# Reading a nanobody interface with a DUF6854 protein, side chain by side chain

How does a nanobody grip a surface made largely of loops, where acidic and basic side chains mingle with exposed backbone and small greasy patches? Each polar group it buries gives up water and needs a new partner, and each hydrophobic group needs somewhere to fit. That is the problem posed by our target, a DUF6854 domain-containing protein from Alphaproteobacteria.

Target sequence: MGENNMFNYVALTAATCPFSNRQAALETMHAFAQDCREHGAGRVLFGNVISGRYPDHLLFIQQFERLENFQNVVEMIPSNKNYGKMANELGVAVTGRNIMQVKDVPFDPVLEPKPEYLALTFAHLKNQDEQTFLGHMRDSATVFKSNGAQTLRMARIFSGDPVGAYVLGVTYPNMEAIDKTYLGLAGHAPFQTMAQGIDVQMRSITKIAGLLA

Starting nanobody: QVQLVESGGGLVQAGDSLRLACAASGITFSDYVIGWFRQAPGKEREYIARISSNGVNTYYADSVKGRYTISRDNAKNTAYLQMNSLKPEDTANYYCAALSALANSFREEYYQYWGQGTQVTVSS

This is the structural model for those sequences.
């Protein structure tokens, strides 16, 4: 009965919009993020993708304690003015949404400086079981933190594409912290052992436009 | 310096109500989840309730669900625990604690700041 010991779910939504509308869409996303939190979302992060499979997409990422919280947000959307503005006036179009279950990889957040980048890594396990994989990730979390990572979350896709993939999300204050983190991981044996047992599908960097908690 | 100060504890009869308050200083209160915990003599500390930084999400342990209500007033930097229909088994030292709203786990070991506790004693 590990209920309520963590935010158990993440909804990761990707969308396109015309470039001329990007700034207005991001501003409207800030207002929409506040609406989501009023209807039960936890942390909300959004921004634009700068690298990976879908550059220039917008990302909108919501944490939930329970799927009931996500249901409340979904039920709010048809009457929500900010969502309507994004969809009907600014040309924002959802291209994908993953609902993911959070995995137990503890990480004490760092609030300052303001986070500016999100790194996402999508991977499948090859020749290791989940508990071994998560154990190595728990060991590796200290390397992330000591090199400038500010928040870290591991989750597994249970609804979306690709089902069963693990997604690591890490926020950073700048690109230098990303560089230092990967240098540190290169010398960290538990991480290197874990990395040999996974198949990385995609990695992306997103410029954060807002983070509400 | 950060302080959390509980108040409102005392000796009451079974069936009575009490309201605990947790006054915070030295933090930006609206950036924190507030949790309530209790510890009876000889027992492990029990996580009994929490409230999200904006007050929208709450959690209650089964042992208190339906009898206790957590709330917060961010303008006053104070969280509250309303305890109704008290039973002798609710006798414990009650603690409030603060957890960053950016935390990825609500587990007790990640709460950063703790109050000193306030004693609630429920006689039969």
């Amino acid at each position: 009965m590990g209920e309520n010991n963590m935010f158990n779910y993440v909804a990761l939504t990707a969308a396109t919009c015309p470039f001329s509308n990007r700034q207005a869409a991001l501003e409207t996303m800030h207002a929409f993020a506040q609406d989501c939190r009023e209807h039960g979302a936890g942390r909300v992060l959004f921004g634009n993708v700068i690298s990976g499979r879908y550059p220039d997409h917008l990302l909108f990422i919501q944490q939930f304690e329970r799927l009931e919280n996500f249901q409340n947000v979904v039920e709010m959307i048809p009457s929500n003015k900010n969502y309507g503005k994004m969809a009907n006036e600014l040309g924002v179009a959802v291209t994908g949404r993953n609902i993911m279950q959070v995995k137990d990889v503890p990480f004490d957040p760092v609030l300052e400086p303001k986070p500016e980048y999100l790194a996402l890594t999508f991977a499948h396990l090859k020749n290791q079981d989940e508990q071994t994989f998560l154990g190595h990730m728990r060991d590796s979390a200290t390397v992330f933190k000591s090199n400038g990572a500010q928040t870290l979350r591991m989750a597994r896709i249970f609804s979306g594409d690709p089902v069963g993939a693990y997604v690591l999300g890490v926020t950073y204050p700048n690109m230098e912290a990303i560089d230092k983190t990967y240098l540190g991981l290169a010398g960290h044996a538990p991480f290197q052992t874990m990395a040999q047992g996974i198949d990385v599908q995609m990695r992306s960097i997103t410029k954060i436009a807002g983070l509400l908690a | 310096q950060v302080q959390l100060v509980e108040s409102g504890g005392g000796l009451v009869q079974a069936g009575d109500s009490l309201r605990l308050a947790c006054a915070a200083s030295g933090i930006t209160f609206s950036d924190y989840v507030i949790g309530w915990f209790r510890q009876a003599p000889g027992k492990e500390r029990e996580y009994i309730a929490r409230i999200s930084s904006n007050g929208v999400n709450t959690y209650y342990a089964d042992s208190v669900k339906g009898r206790y209500t957590i709330s917060r007033d961010n303008a006053k930097n104070t969280a509250y625990l309303q305890m109704n229909s008290l039973k002798p088994e609710d006798t414990a030292n009650y603690y409030c604690a603060a957890l960053s709203a950016l935390a990825n786990s609500f587990r007790e070991e990640y709460y950063q700041y703790w109050g000193q506790g306030t004693q609630v004693t429920v006689s039969s």

All structures and outcomes here come from computer prediction, and real binding may differ. Residues are numbered sequentially along each chain, without an antibody numbering scheme. Each variant is built on and compared with the baseline, the best design up to that point.

## CDR3 and the edges of the site

What does N104D+Y110R do to the binder's CDR3 loop?

Result: Predicted affinity increases, and this variant becomes the baseline. The binder's Asn104 hydrogen-bonds to the backbone of target Val105 and Leu152. Aspartate instead packs against target Phe107 and bonds to its backbone, while its own backbone bonds to target Arg153. At binder position 110, tyrosine rests on target Pro106 and Asp108, which arginine only grazes. Binder Tyr47 and Arg50 also gain contacts with target Asn5. Both new charges plausibly suit their surroundings, but the credit cannot be divided.

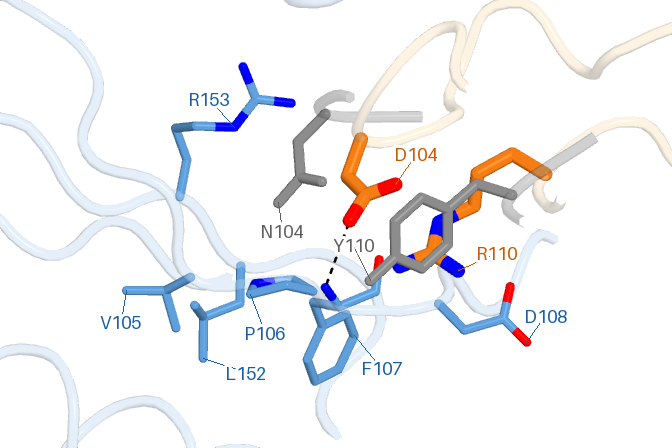
N104D+Y110R near target Pro106, Phe107, Asp108 and Arg153, with old side chains in gray, new ones in orange and target residues in blue. The close-ups each come from a single predicted structure, whose polar contacts are dashed; only those that persist from model to model count as bonds in the text.

How does T58W+Q112M, spanning CDR2 and CDR3, compare?

Result: It comes out far behind in the prediction. Binder Met112 packs on target Leu111, which glutamine only brushes, but Trp58 finds no lasting partner where threonine skims target Arg66. Although CDR2 gains some contacts, binder Arg50 loses its hydrogen bonds to target Asn4 and Asn5, and Tyr47 leaves Asn5. That disturbance may outweigh the new packing, whichever substitution causes it.

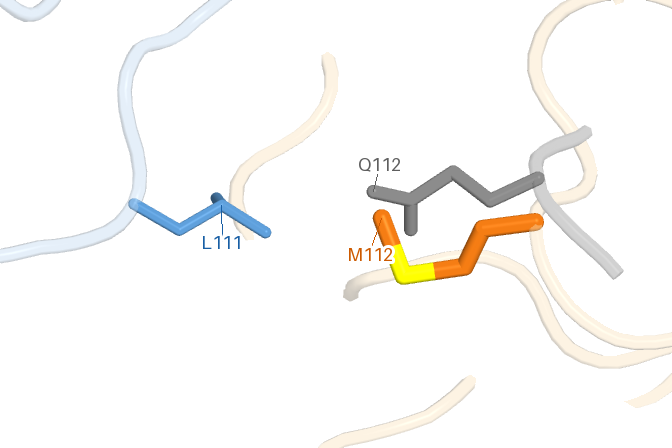
The Q112M substitution beside target Leu111.

What happens with A103V in CDR3?

Result: The substitution is predicted to be very harmful. Binder Ala103 sits in light contact with target Phe7, Pro109 and Arg153. With valine, no reliable bound arrangement emerges, so there are no new contacts to inspect. A larger side chain may not fit this part of the loop.

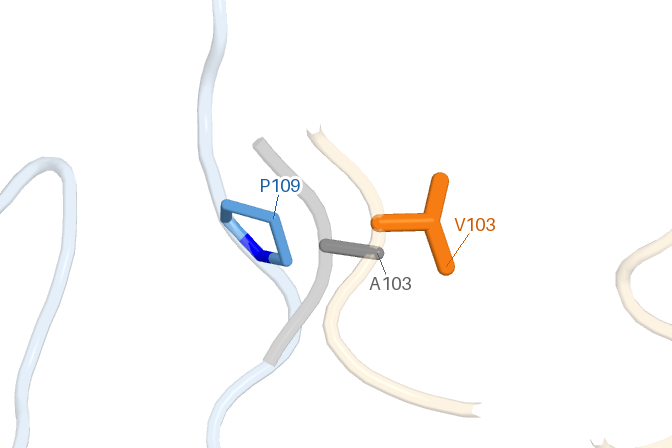
A103V next to target Pro109.

And S100N+D104E, in the same loop?

Result: Predicted affinity decreases. Binder Asn100 packs on target Pro109, whereas serine hardly reaches Leu111. Binder Glu104 keeps the bond to the target's Phe107 backbone, but its packing shifts to Val105 and Pro106, and its charge approaches the target's own Asp104. Binder Arg50 and Ser53 each lose a hydrogen bond too. Repulsion from the longer acid is a plausible cause, though the pair leaves this open.

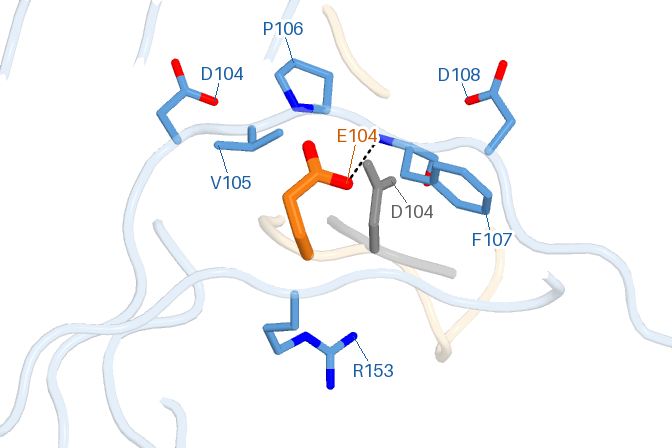
D104E among target Asp104, Val105, Pro106, Phe107 and Arg153.

What about S100H on its own?

Result: This variant comes out ahead in the prediction and is the new baseline. Where binder Ser100 barely meets target Leu111, histidine packs against it. The ring probably covers hydrophobic surface that serine is too short to reach.

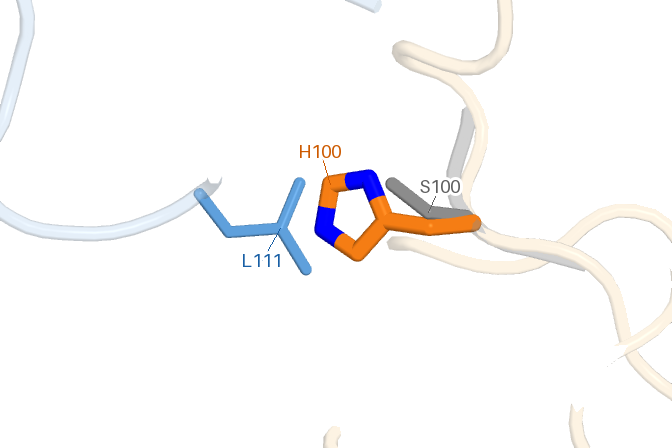
S100H alongside target Leu111.

## CDR2 at the end of a target helix

What does N57F do here?

Result: It is predicted to destabilize the complex severely. Binder Asn57 packs on target Gly40 and hydrogen-bonds to its backbone. Phenylalanine spreads across target Glu38, His39 and Gly40 but cannot make that bond, and binder Asn54 loses its own bond to the target's Arg37 backbone. Broader packing seems a poor exchange for pairing with exposed backbone.

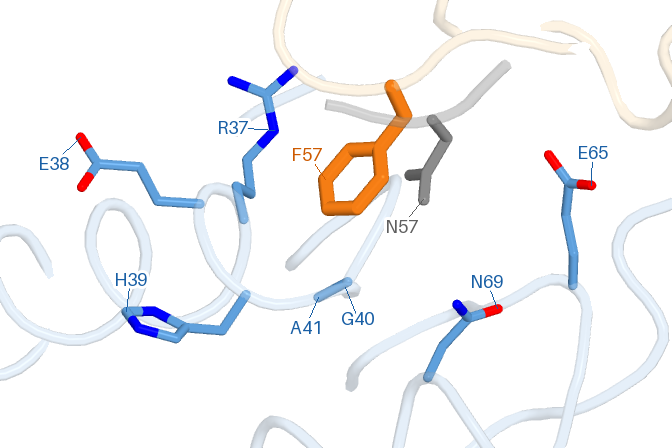
N57F near target Arg37, Glu38, His39 and Gly40.

## The middle of CDR3

How does A101S+S105Y fare?

Result: The pair is predicted to be harmful. Binder Ser101 keeps alanine's packing on target Ala213 and adds a bond to its backbone. Binder Ser105 only skims target Asn5 and Met6, while tyrosine packs on Met6, Asp104 and Pro106 and bonds to Asp104 and the Val105 backbone. Binder Asp104 even gains a salt bridge to target Arg153. Against this, binder Leu102 comes off target Arg43, and binder Arg107 off Met6. With so many gains, the contacts do not readily explain the outcome.

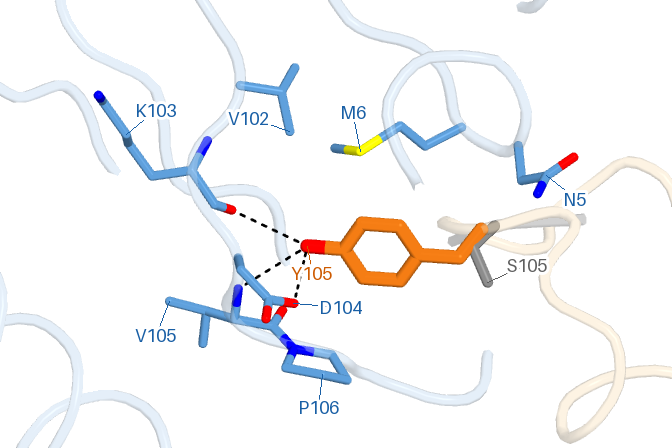
S105Y with target Asn5, Met6, Asp104, Val105 and Pro106.

What follows from S105N?

Result: Predicted affinity increases, so asparagine is carried forward. Like serine, binder Asn105 makes only glancing contact with target Asn5 and Met6. The differences lie nearby: the backbones of binder Leu102 and Ala103 now hydrogen-bond to target Arg43, although binder Arg107 leaves Met6. The benefit may be indirect, arising from the shape of the loop.

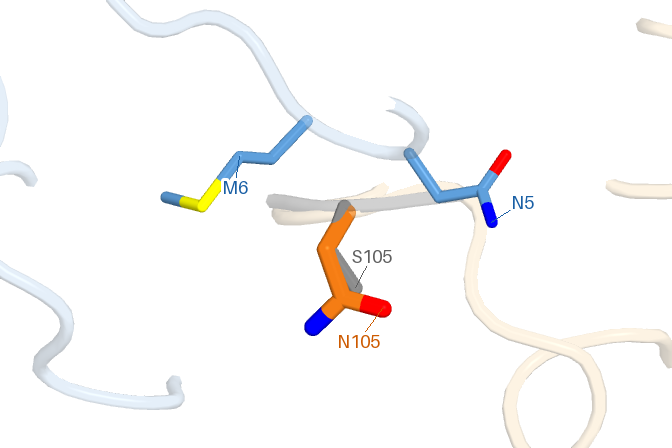
S105N beside target Asn5 and Met6.

What is the effect of D104P?

Result: The variant falls behind in the prediction. Binder Asp104 engages target Phe107 and Arg153, whereas proline just packs on Pro109. Binder Leu102 also loses its hold on target Arg43, and binder Arg50 its bond to Asn4, despite a new salt bridge between binder Arg110 and target Asp108. Proline removes the carboxylate and constrains the backbone, and either could unsettle the loop.

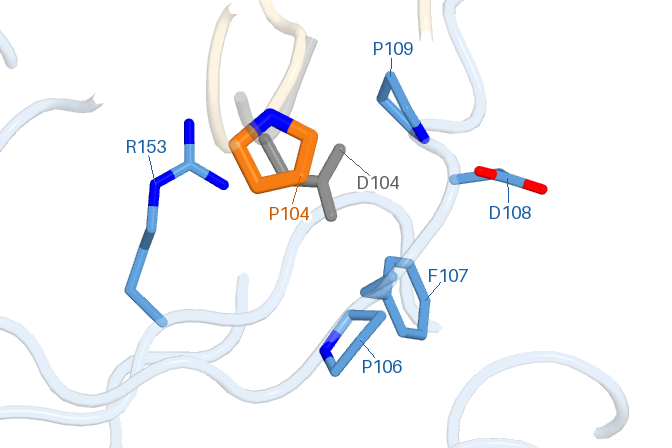
D104P near target Phe107, Pro109 and Arg153.

Where does A103L+R110N land?

Result: Predicted affinity decreases sharply. Binder Leu103 packs on target Pro109 but lacks alanine's backbone bond to Arg43, and binder Asn110 scarcely meets the target Asp108 on which arginine rests. Binder Leu102 loses its Arg43 bond as well, and binder Asp104 lets go of target Phe107. Crowding at 103 would agree with the valine result, but losing the arginine could also contribute.

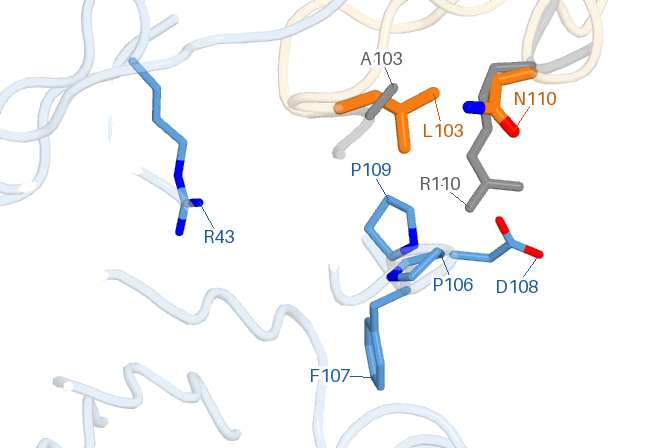
A103L+R110N with target Arg43, Phe107, Asp108 and Pro109.

## The first part of CDR2

What does R50A change?

Result: It is predicted to destabilize the complex greatly. Binder Arg50 forms a salt bridge with target Glu65 and hydrogen-bonds to Asn5 and the Asn4 backbone. Alanine can supply none of these side-chain interactions, and the model finds no convincing way to dock the variant. The arginine appears to be an anchor, tying two stretches of the target to one binder residue.

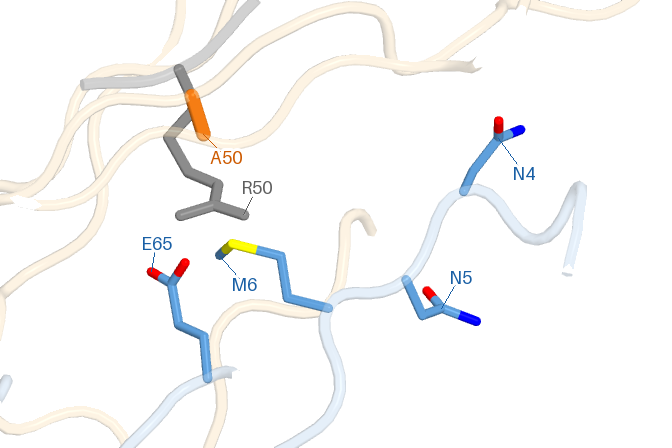
R50A facing target Asn4, Asn5 and Glu65.

How about S53M?

Result: This comes out far behind in the prediction. Binder Ser53 hydrogen-bonds to target Arg37 and to the backbone of Ala213, the last residue of the chain. With methionine, the placement of the binder becomes uncertain. A longer side chain without a hydroxyl probably fits poorly between these polar partners.

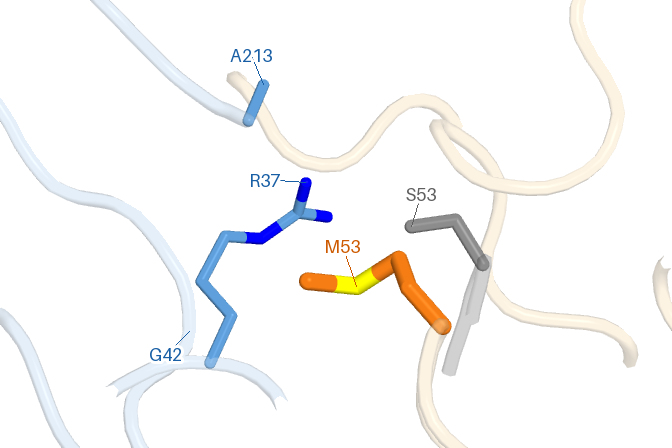
S53M near target Arg37, Gly42 and Ala213.

## The CDR3 flank opposite target Asp108

What happens when R110D reverses a charge?

Result: The predicted affinity drops steeply. Binder Arg110 lies against target Asp108, while aspartate keeps no stable contact. Binder Asp104 trades its packing on target Phe107 for a salt bridge with Arg153, and binder Arg107 loses its salt bridge to target Glu3. Placing one acid opposite another likely disfavors the baseline arrangement.

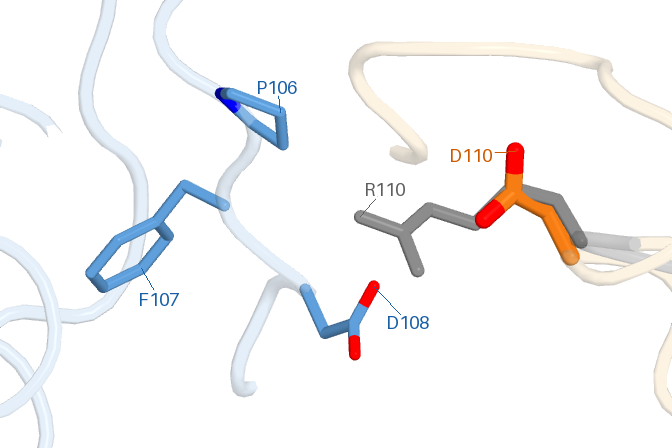
R110D opposite target Pro106, Phe107 and Asp108.

And when R110G removes that side chain?

Result: The substitution is predicted to be harmful, though less so than aspartate. Binder Gly110 gives up the packing on target Asp108, with no other contact changes. Together, the two variants suggest that arginine contributes something itself and that a negative charge carries a further cost.

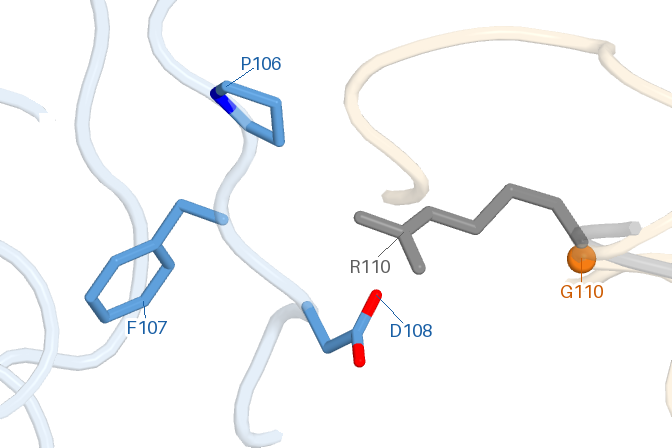
R110G opposite target Pro106, Phe107 and Asp108.

## Around the target's C-terminus

What does an aromatic ring do in S53F?

Result: The complex is predicted to be strongly destabilized. Binder Phe53 packs on target Arg37, Gly42 and Ala213, but both of serine's hydrogen bonds are gone. Despite gains elsewhere, binder Val56 slips off target Glu38 and binder Asn57 stops packing on Gly40. As with methionine, hydrophobic bulk seems unable to replace a small hydroxyl.

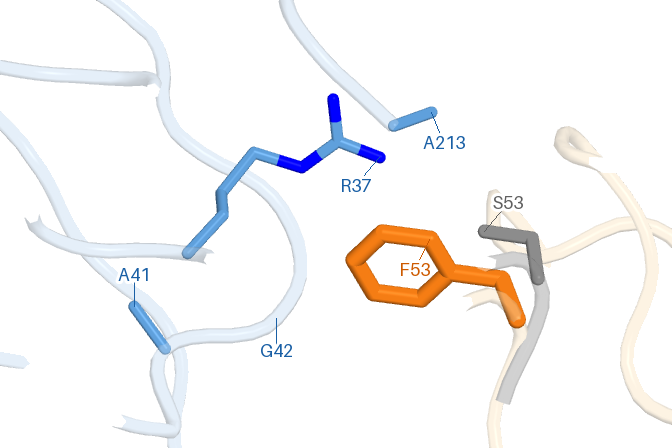
S53F among target Arg37, Ala41, Gly42 and Ala213.

How does A101I compare?

Result: It comes out behind in the prediction. Binder Ile101 packs on target Ala213, as alanine does, and adds a backbone bond to Arg43. Its neighbor Leu102, however, loses target Ala213 and picks up Pro109. The larger side chain may nudge that leucine out of its preferred seat.

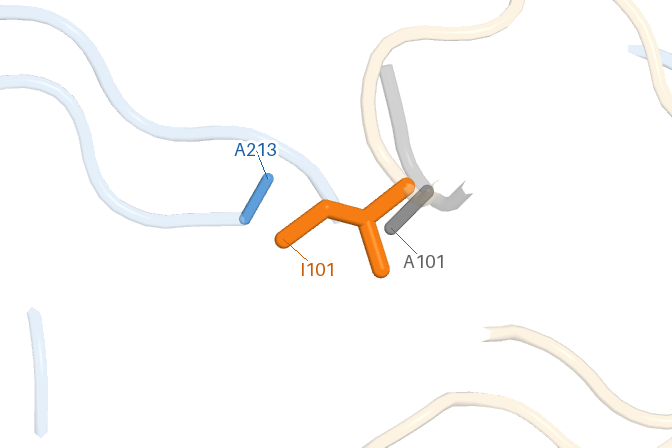
A101I beside target Ala213.

## The whole interface

The best design carries S100H+N104D+S105N+Y110R. It comes out far ahead of the starting nanobody in the prediction, and its interface is modelled with confidence.

Final nanobody: QVQLVESGGGLVQAGDSLRLACAASGITFSDYVIGWFRQAPGKEREYIARISSNGVNTYYADSVKGRYTISRDNAKNTAYLQMNSLKPEDTANYYCAALHALADNFREERYQYWGQGTQVTVSS

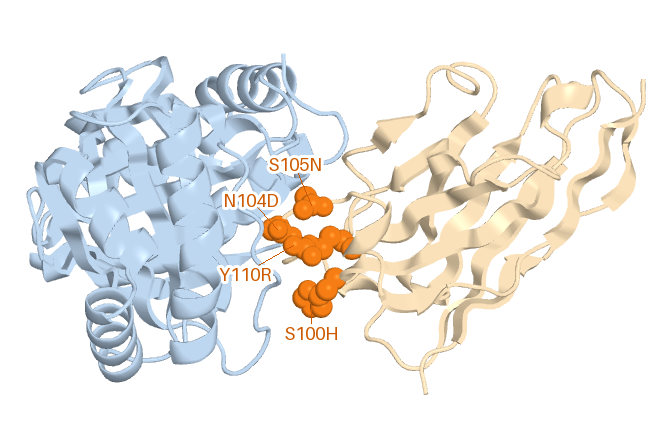
The final complex, with the target in pale blue, the binder in pale orange and side chains that differ from the start as orange spheres.

In CDR2, the predictions favor keeping precise polar contacts. Binder Arg50 supplies a long, positive side chain for target Glu65, Asn4 and Asn5. Ser53 places a small hydroxyl between target Arg37 and Ala213, and Asn57 offers an amide to target Gly40 and Asn69.

In CDR3, they favor histidine at 100 to cover target Leu111, and small alanines at 101 and 103. Between those, binder Leu102 packs on target Arg43, Leu111, Leu211 and Ala213. The preferred loop continues with a short acid at 104 against target Phe107, asparagine at 105, and arginine at 110 beside target Asp108. Binder Phe106, on target Asn5, Met6 and Phe7, and binder Arg107, paired with target Glu3 and Asp104, also carry the modelled interface, though no variant tests them.

The predictions argue against stripping Arg50, putting hydrophobic bulk at binder positions 53 or 57, enlarging the alanines at 101 and 103, and placing proline at 104 or an acid or glycine at 110. Above all, they favor adding packing only where it leaves the existing hydrogen bonds and neighboring contacts intact.